# A helical minibinder against a MerR-type protein from Lacticaseibacillus nasuensis

The binder covers a broad, mostly helical surface of the target, an HTH merR-type domain-containing protein from Lacticaseibacillus nasuensis. Hydrophobic side chains alternate with charged ones across this surface, which continues onto several loops and strands. The binder is 63 residues long and lays three helices against it.

Target sequence, possibly one domain of the full protein: MDRRFTEKLQDLDLSMGIGETSRVTGASQAQIRYWEKKGIITSFRREDGGNKRFNLNNVATIIFVQTMVEEGYTLAKAAALARQRLAQHDVIKHFIRERLQEYDETGTGVRANLGPLANDPGYDVVATIGEHVTIEKVKRAQEKG

Starting binder: MSEFIFAIIEGKKPTLKEESISYLEDLLIVLKRLEDRLSDSDKKLIPQIEIAIKILESLPDNQ

Folding the sequences together gives this model.
Amino acid sequence: MDRRFTEKLQDLDLSMGIGETSRVTGASQAQIRYWEKKGIITSFRREDGGNKRFNLNNVATIIFVQTMVEEGYTLAKAAALARQRLAQHDVIKHFIRERLQEYDETGTGVRANLGPLANDPGYDVVATIGEHVTIEKVKRAQEKG
Amino acid sequence: MSEFIFAIIEGKKPTLKEESISYLEDLLIVLKRLEDRLSDSDKKLIPQIEIAIKILESLPDNQ
């Protein structure tokens, strides 16, 4: 994963210290430090140094690894599954940022315009979420000058 | 326990849809537990992720 992609993920600007990470995950601070030593999660520091910070992906990884270890998996296997899931699906946050910015609440639910269809650029993809979910190709209204 | 984790435990190959929802659900858990400490901008992630999950859940399974 290159640096630019990693920077986009950190655009969520969500991080917390080890105490808050412990509270949110239920993991002890000692366990969090141990998993950091094992390379399962990677902390960072703000530009001015400061205390260690844990981003959203780190915290979600802790929750996932706890679940897998509780189910009887080794730490090594749990970590490998966490890395695979993150590597394959980390880009979903980019999709959410890029495509799910525009939605409207309706009387019956939510209407989300996901934006242009690349192979047919005169159309948008629109999801309507209510009692049912529909996904439609909708011709974009032309702007009149 | 997500369907992704259930599939792994059962020795089945999880679908990409199940894995995607599992990832989003874990993000949502963290965000909801931080709720009162989120900025207004970060709070918007909660409904955005919920919408994404609902859209994924609506996609047909390969039958």

Every structure and every verdict on binding here comes from computation, and none from measurement. Each variant is built on the best design so far and compared with it. Mutated residues always belong to the binder, and the partners they contact belong to the target.

## The first two helices and the target's Met68 and Arg85

The first variant has aspartate in place of Ser2, at the start of helix 1, and underperforms in silico by a wide margin. The model cannot place it on the target with confidence. Ser2 has no consistent partner to lose, so the contacts do not explain the result, and the serine stays.

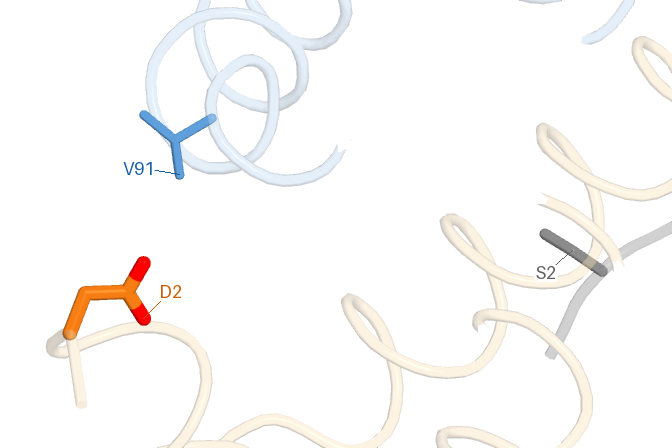
Aspartate in place of Ser2, overlaid on the earlier design's pose near target Val91, with the old side chain gray, the new one orange and target residues blue. The close-ups each come from a single predicted structure, whose polar contacts are dashed; the text follows the consensus of the predictions, so the two can differ.

Leucine in place of Ile8, further along helix 1, comes out behind in the prediction. Isoleucine rests against the target's Met68, Tyr73 and Leu81. Leucine keeps Met68, Leu81 and a backbone hydrogen bond to Tyr73, but no longer packs against that tyrosine. The two side chains are isomers, so the position of the branch probably matters in this pocket. Ile8 is retained.

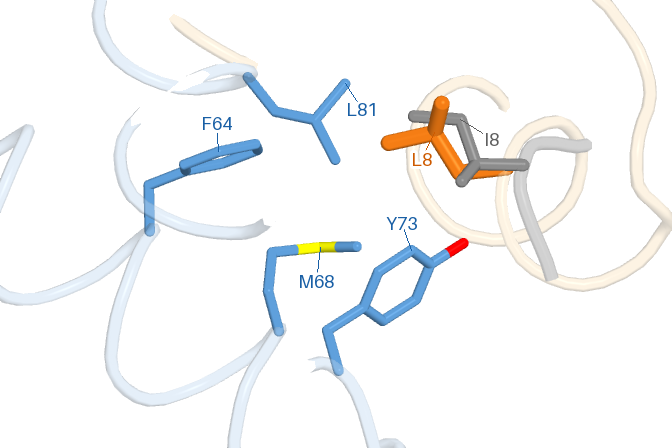
Leucine in place of Ile8, with target Phe64, Met68, Tyr73 and Leu81.

With alanine in place of Leu16, early in helix 2, the prediction is essentially unchanged. Leucine only grazes the target's His89 and alanine has no regular partner, while binder Asp26 gains contact with target Ala60. Position 16 seems to contribute little, and the mutation is not adopted.

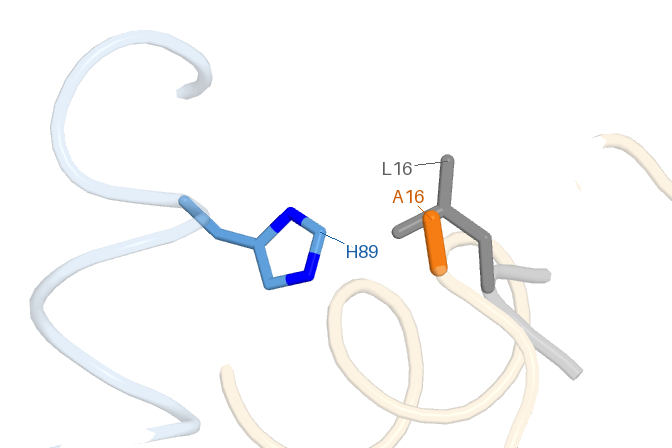
Alanine in place of Leu16, with target His89.

Lysine in place of Ser20 together with asparagine in place of Asp26, both in helix 2, is predicted to destabilize the complex severely. No reliable binding mode emerges. In the starting design, Ser20 hydrogen-bonds to the target's His89 and Asp26 forms a salt bridge with its Arg85. Neutral asparagine cannot make that bridge, and lysine is much longer than serine. Either could be responsible, and both are dropped.

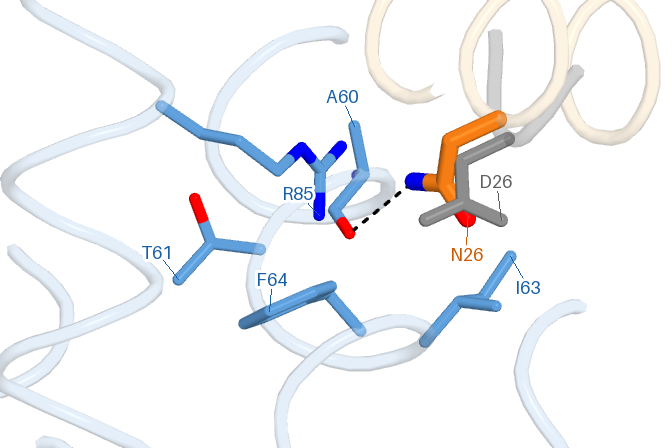
Asparagine in place of Asp26, with target Ala60, Thr61, Ile63, Phe64 and Arg85.

The next variant combines lysine in place of Ile5, isoleucine in place of Glu19 and phenylalanine in place of Leu34. It comes out far behind in the prediction, with its position on the target uncertain. Ile5 of helix 1 lies on the target's Phe64, Thr67 and Met68. In helix 2, Glu19 lies against Arg85 and His89, and Leu34 against Met16 and Val24. A charge on the first patch or a ring crowding the last could be costly, but the effects cannot be separated. None is kept.

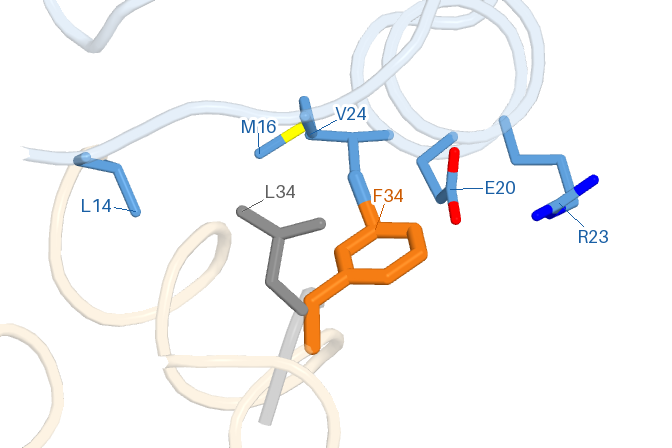
Phenylalanine in place of Leu34, with target Leu14, Met16, Glu20, Arg23 and Val24.

## The outer helices and the edges of the site

A variant with methionine in place of each of Phe4, Arg37 and Gln48, one in each helix, underperforms heavily in silico. Met4 keeps the contact with the target's Phe64 and adds Arg85. Met48 settles against Phe5 and Tyr103, where glutamine made only glancing contacts. Met37, however, gives up the arginine's salt bridge to target Glu20. Elsewhere, binder Tyr23 loses its hydrogen bond to Asn57, Ile8 leaves Leu81 and Glu19 leaves Arg85. The new hydrophobic contacts apparently do not make up for these losses, though no single mutation can be blamed. The starting design stands.

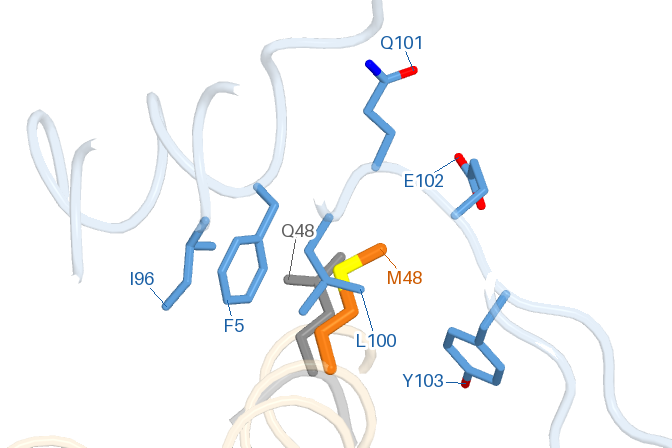
Methionine in place of Gln48, with target Phe5, Ile96, Leu100, Gln101, Glu102 and Tyr103.

Lysine in place of Leu45, in helix 3, is predicted to destabilize the complex. Leucine has no persistent partner here, and lysine merely brushes the target's Leu9 and Asp13, while binder Glu19 loses contact with Arg85. These small shifts offer no clear explanation. Leu45 stays in the design.

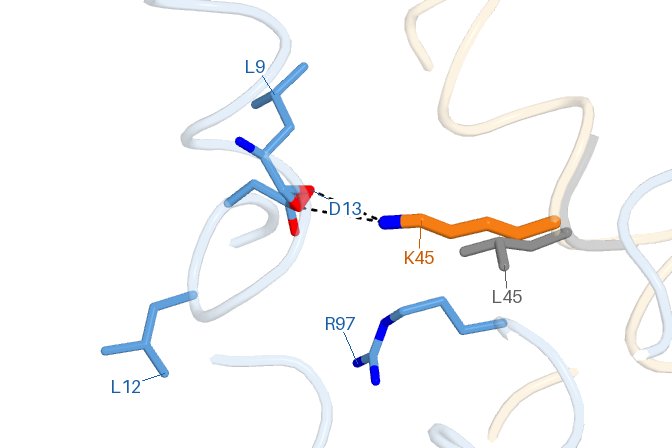
Lysine in place of Leu45, with target Leu9, Leu12, Asp13 and Arg97.

Phenylalanine in place of Ile5 falls far behind in the prediction. The ring still meets the target's Thr67 and Met68 but loses Phe64. Binder Ile9 also parts from Glu71, and both Glu19's contact and Ser22's hydrogen bond with Arg85 disappear. A rigid aromatic group may be too bulky here, shifting the binder enough to disturb helix 2. The isoleucine is kept.

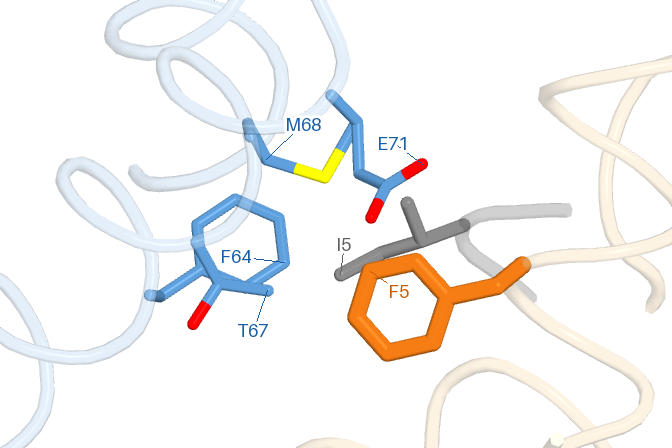
Phenylalanine in place of Ile5, with target Phe64, Thr67, Met68 and Glu71.

Lysine in place of Ile9, also in helix 1, outperforms the starting design in silico. Isoleucine sets a hydrocarbon against the target's acidic Glu71. Lysine preserves that contact and adds a salt bridge, the likely source of the gain. Binder Val30 also reaches Val24, although Ile5 leaves Phe64, Glu19 leaves Arg85 and Ile8 loses its backbone hydrogen bond to Tyr73. The Lys9 variant becomes the best design so far.

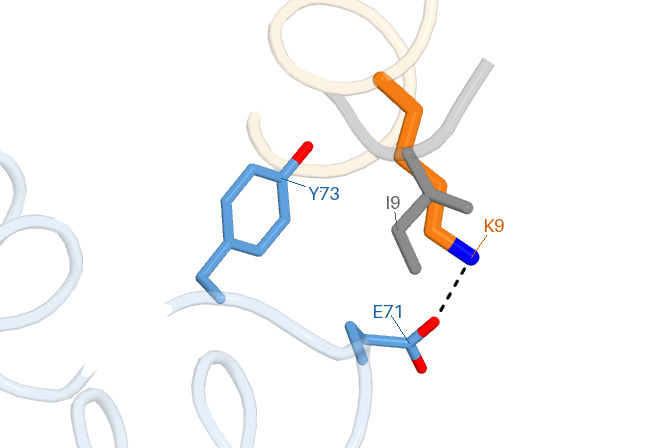
Lysine in place of Ile9, with target Glu71 and Tyr73.

## The binder's ends and the target helix from Gln84 to Ile92

Lysine in place of Ser20, paired with glutamate in place of Leu59 in the binder's C-terminal tail, is predicted to destabilize the complex greatly. The model finds no trustworthy placement. In the Lys9 design, Ser20 only skims the target's Ile92 and Leu59 has no lasting partner, so lost contacts hardly account for the drop. Neither mutation goes forward.

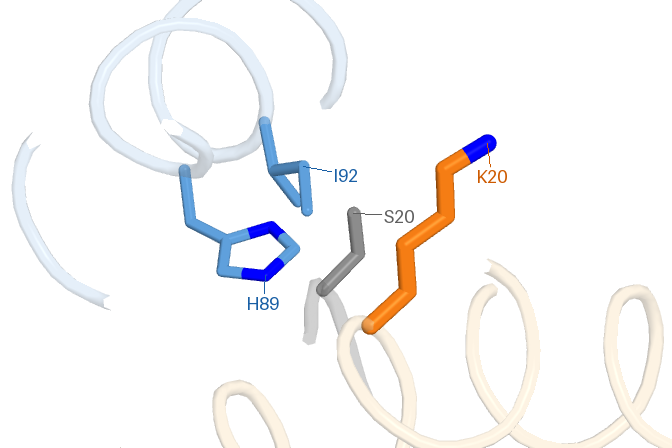
Lysine in place of Ser20, with target His89 and Ile92.

Aspartate in place of Ser2, now on the Lys9 design, again comes out far behind in the prediction. Neither side chain engages the target consistently, but nearby binder Ile5 trades Met68 for Glu71. The effect may act indirectly through the seating of helix 1, although the contacts leave the cause open. Ser2 remains.

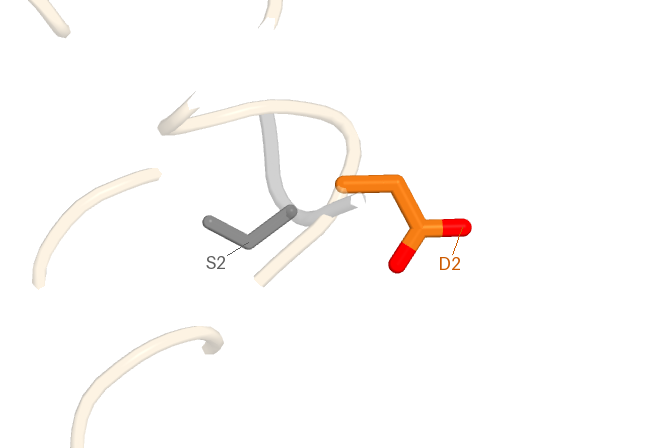
Aspartate in place of Ser2, with no target residue close enough to be drawn.

On its own, lysine in place of Ser20 strongly underperforms in silico. The serine's light contact with target Ile92 gives way to an equally light one with Gln88. Binder Ile8 loses Leu81, Ile29 loses Ile63 and Val30 loses Val24, while Met1 and Leu34 find new partners. This rearrangement suggests that a long, positive side chain fits poorly here. Lys20 could therefore account for both earlier pairs that contained it, without showing that the accompanying mutations are harmless. Serine is retained.

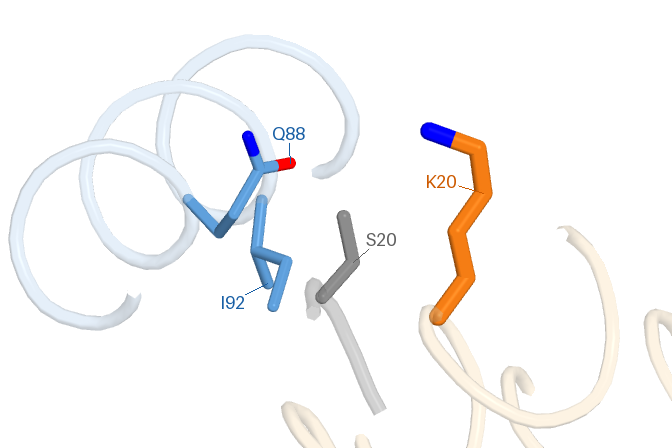
Lysine in place of Ser20, with target Gln88 and Ile92.

Phenylalanine in place of Glu19, together with lysine in place of Leu45, is predicted to stabilize the complex. Position 19 exchanges a hydrogen bond to the target's Gln84 for packing against Gln84 and Arg85, whose long side chains offer a ring a good surface. Lys45 keeps the contact that leucine makes with Leu12 in this background and adds a hydrogen bond to the backbone of Asp11. Binder Phe4, Ile5 and Leu24 gain Met68, Glu71 and Ile96, respectively.

Lys45 alone was unfavorable on the starting design, which hints that Phe19 drives the gain. The background and the lysine's contacts differ, however, so the credit stays with the pair. Both mutations join the best design so far.

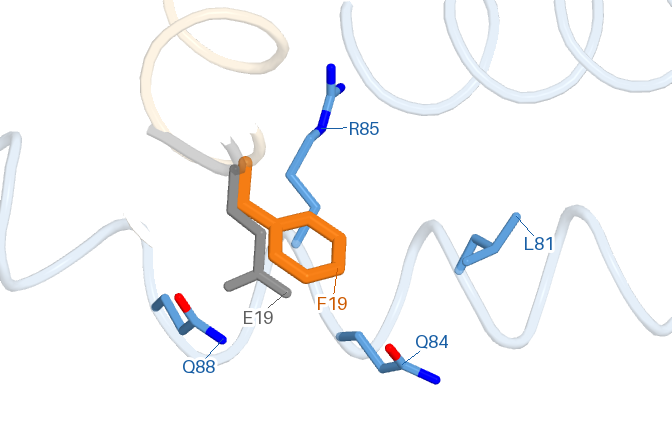
Phenylalanine in place of Glu19, with target Leu81, Gln84, Arg85 and Gln88.

## The central helix and its hydrophobic neighbors

A variant with glycine in place of Asp26 and valine in place of Ile29, both in helix 2, lags far behind in the prediction. Aspartate fits against the target's Ala60, Ile63 and Arg85 and forms a salt bridge with the arginine. Glycine loses the bridge and most of that contact, and it is also a poor helix former. The shorter Val29 scarcely reaches Ile63, which isoleucine covers. Contacts shift at binder positions 4, 9 and 30 as well. Thinning the middle of the interface is a plausible cause, though the two mutations are not separated. Both are discarded.

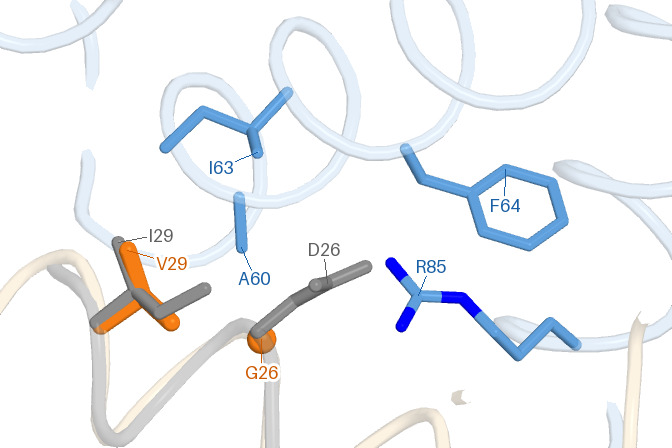
Glycine in place of Asp26 and valine in place of Ile29, with target Ala60, Ile63, Phe64 and Arg85.

Isoleucine in place of Leu24 underperforms in silico. Leucine spans the target's Ile92 and Ile96, whereas isoleucine reaches only Ile92, and binder Val30 loses Leu56. Leucine branches further from the backbone, which seems to suit this patch. The preference is the reverse of that at position 8, and Leu24 stays.

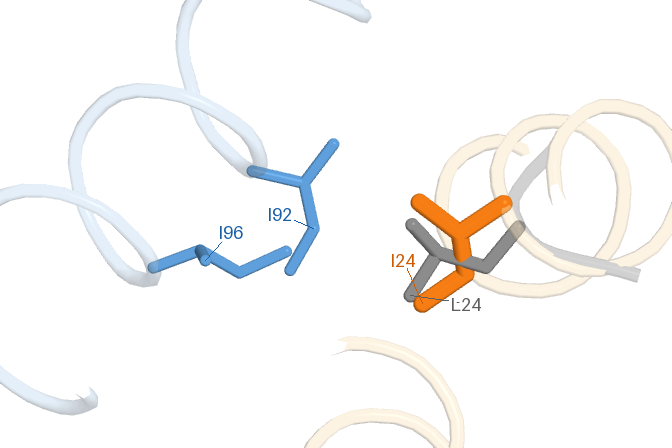
Isoleucine in place of Leu24, with target Ile92 and Ile96.

Valine in place of Leu27 makes no appreciable difference to the prediction. Both side chains sit against the target's Leu56, so the smaller one appears sufficient, even though binder Tyr23 loses contact with Ile92. The best design so far keeps its leucine.

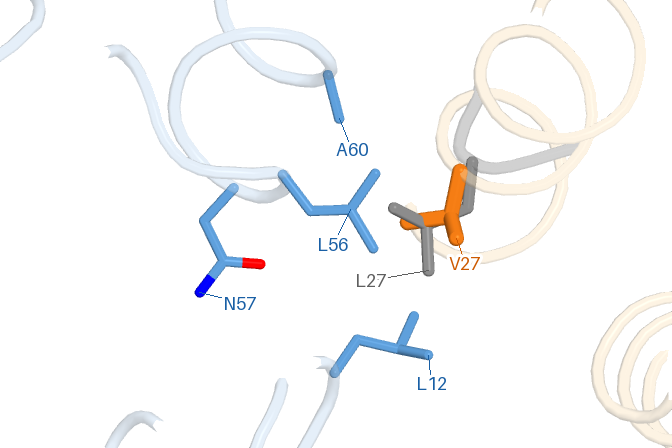
Valine in place of Leu27, with target Leu12, Leu56, Asn57 and Ala60.

Leucine in place of Ile5, lysine in place of Ser41 and alanine in place of Gln48 together come out about level in the prediction. Leu5 adds the target's Met68 to its contact with Glu71. In helix 3, position 41 has no regular partner before or after, and Ala48 gives up glutamine's hydrogen bond to the backbone of Leu100. A gain and a loss may cancel, or each may be minor. The set is not adopted.

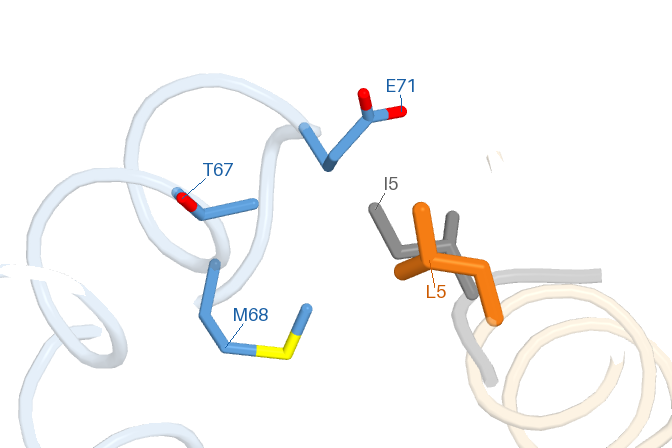
Leucine in place of Ile5, with target Thr67, Met68 and Glu71.

Histidine in place of Leu24, with glutamate in place of both Arg33 and Ile51, is predicted to destabilize the complex sharply. The variant cannot be docked with any confidence. Leu24 covers the target's Ile92 and Ile96, and Arg33 lies on Val24 and hydrogen-bonds to its backbone. Ile51 of helix 3 nestles among Leu100, Tyr103, Val110 and Ile129. Polar groups on the two hydrophobic patches would be costly to bury, and glutamate cannot donate the arginine's hydrogen bond. Any of these could contribute, and none is carried forward.

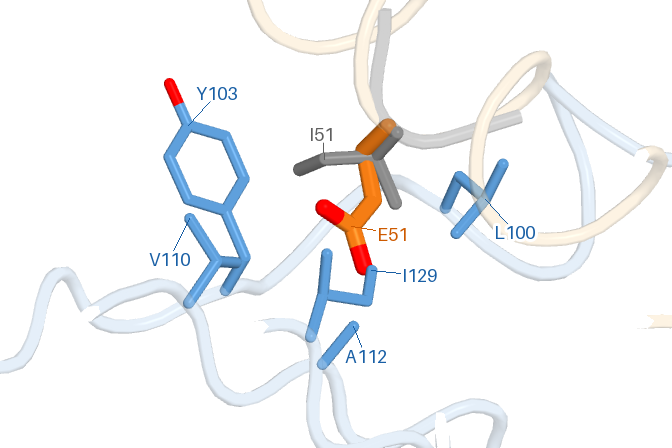
Glutamate in place of Ile51, overlaid on the earlier design's pose, with target Leu100, Tyr103, Val110, Ala112 and Ile129.

Valine in place of Phe4, valine in place of Leu27 and alanine in place of Val30 together come out ahead in the prediction. Val4 keeps the target's Phe64 but lets go of Met68, and Val27 still meets Leu56. Where Val30 presses on Val24, Leu56 and Val59, alanine makes only light contact with them and with Ile63. Smaller side chains may let the helices settle more comfortably, but the contacts do not establish this. Val27 alone was neutral, so the gain probably involves position 4, position 30 or the combination. All three are kept.

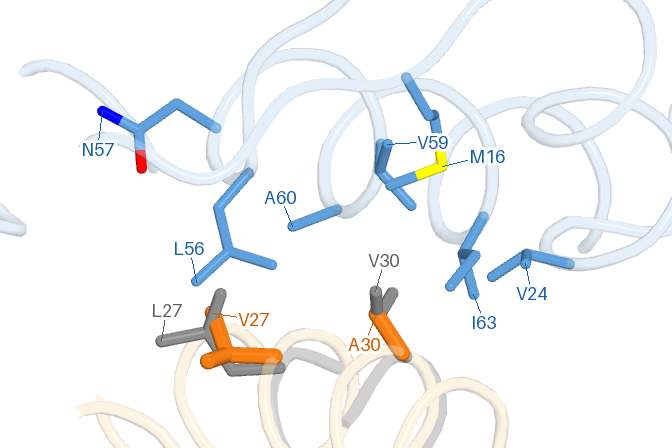
Alanine in place of Val30 and valine in place of Leu27, with target Met16, Val24, Leu56, Asn57, Val59, Ala60 and Ile63.

## The whole interface

That last variant is the best overall. It differs from the start by Val4, Lys9, Phe19, Val27, Ala30 and Lys45, outperforms it in silico by a large margin, and has a confidently predicted interface.

Final binder: MSEVIFAIKEGKKPTLKEFSISYLEDVLIALKRLEDRLSDSDKKKIPQIEIAIKILESLPDNQ

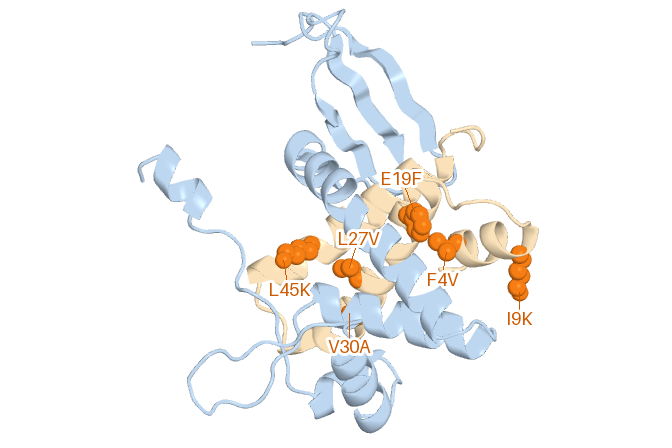
The final complex, with the target pale blue, the binder pale orange and the side chains that differ from the start as orange spheres.

## What this target wants from a binder

On helix 1, the predictions favor aliphatic side chains over the target's Phe64, Met68, Tyr73 and Leu81: valine at binder position 4, isoleucine or possibly leucine at 5, and isoleucine at 8. Lysine at 9 complements the target's Glu71.

Helix 2 carries much of the modelled interface. The favored design surrounds the target's Arg85 with binder Phe19, Ser22, Tyr23 and Asp26, combining aromatic packing, hydrogen bonds and a salt bridge. Binder Leu24 spans target Ile92 and Ile96, and Ile29 covers Ile63, while positions 27 and 30 can be small and nonpolar. Binder Arg33 and Arg37 pair with the target's Val24 backbone and Glu20. On helix 3, binder Ile51 and Ile55 cover the hydrophobic strands around target Ile129. Support for many of these residues comes from the modelled contacts or from combined mutations, so their individual weights are uncertain.

The predictions most clearly disfavor aspartate at binder position 2, phenylalanine at 5 and lysine at 20, followed by leucine at 8 and isoleucine at 24. Lysine at 45 is favored only in the design that also has Lys9 and Phe19. More tentatively, the predictions argue against removing the salt bridges at 26 and 37 or placing polar groups at 24 and 51. Overall, they favor matched charges and well-fitted hydrophobic side chains over added bulk.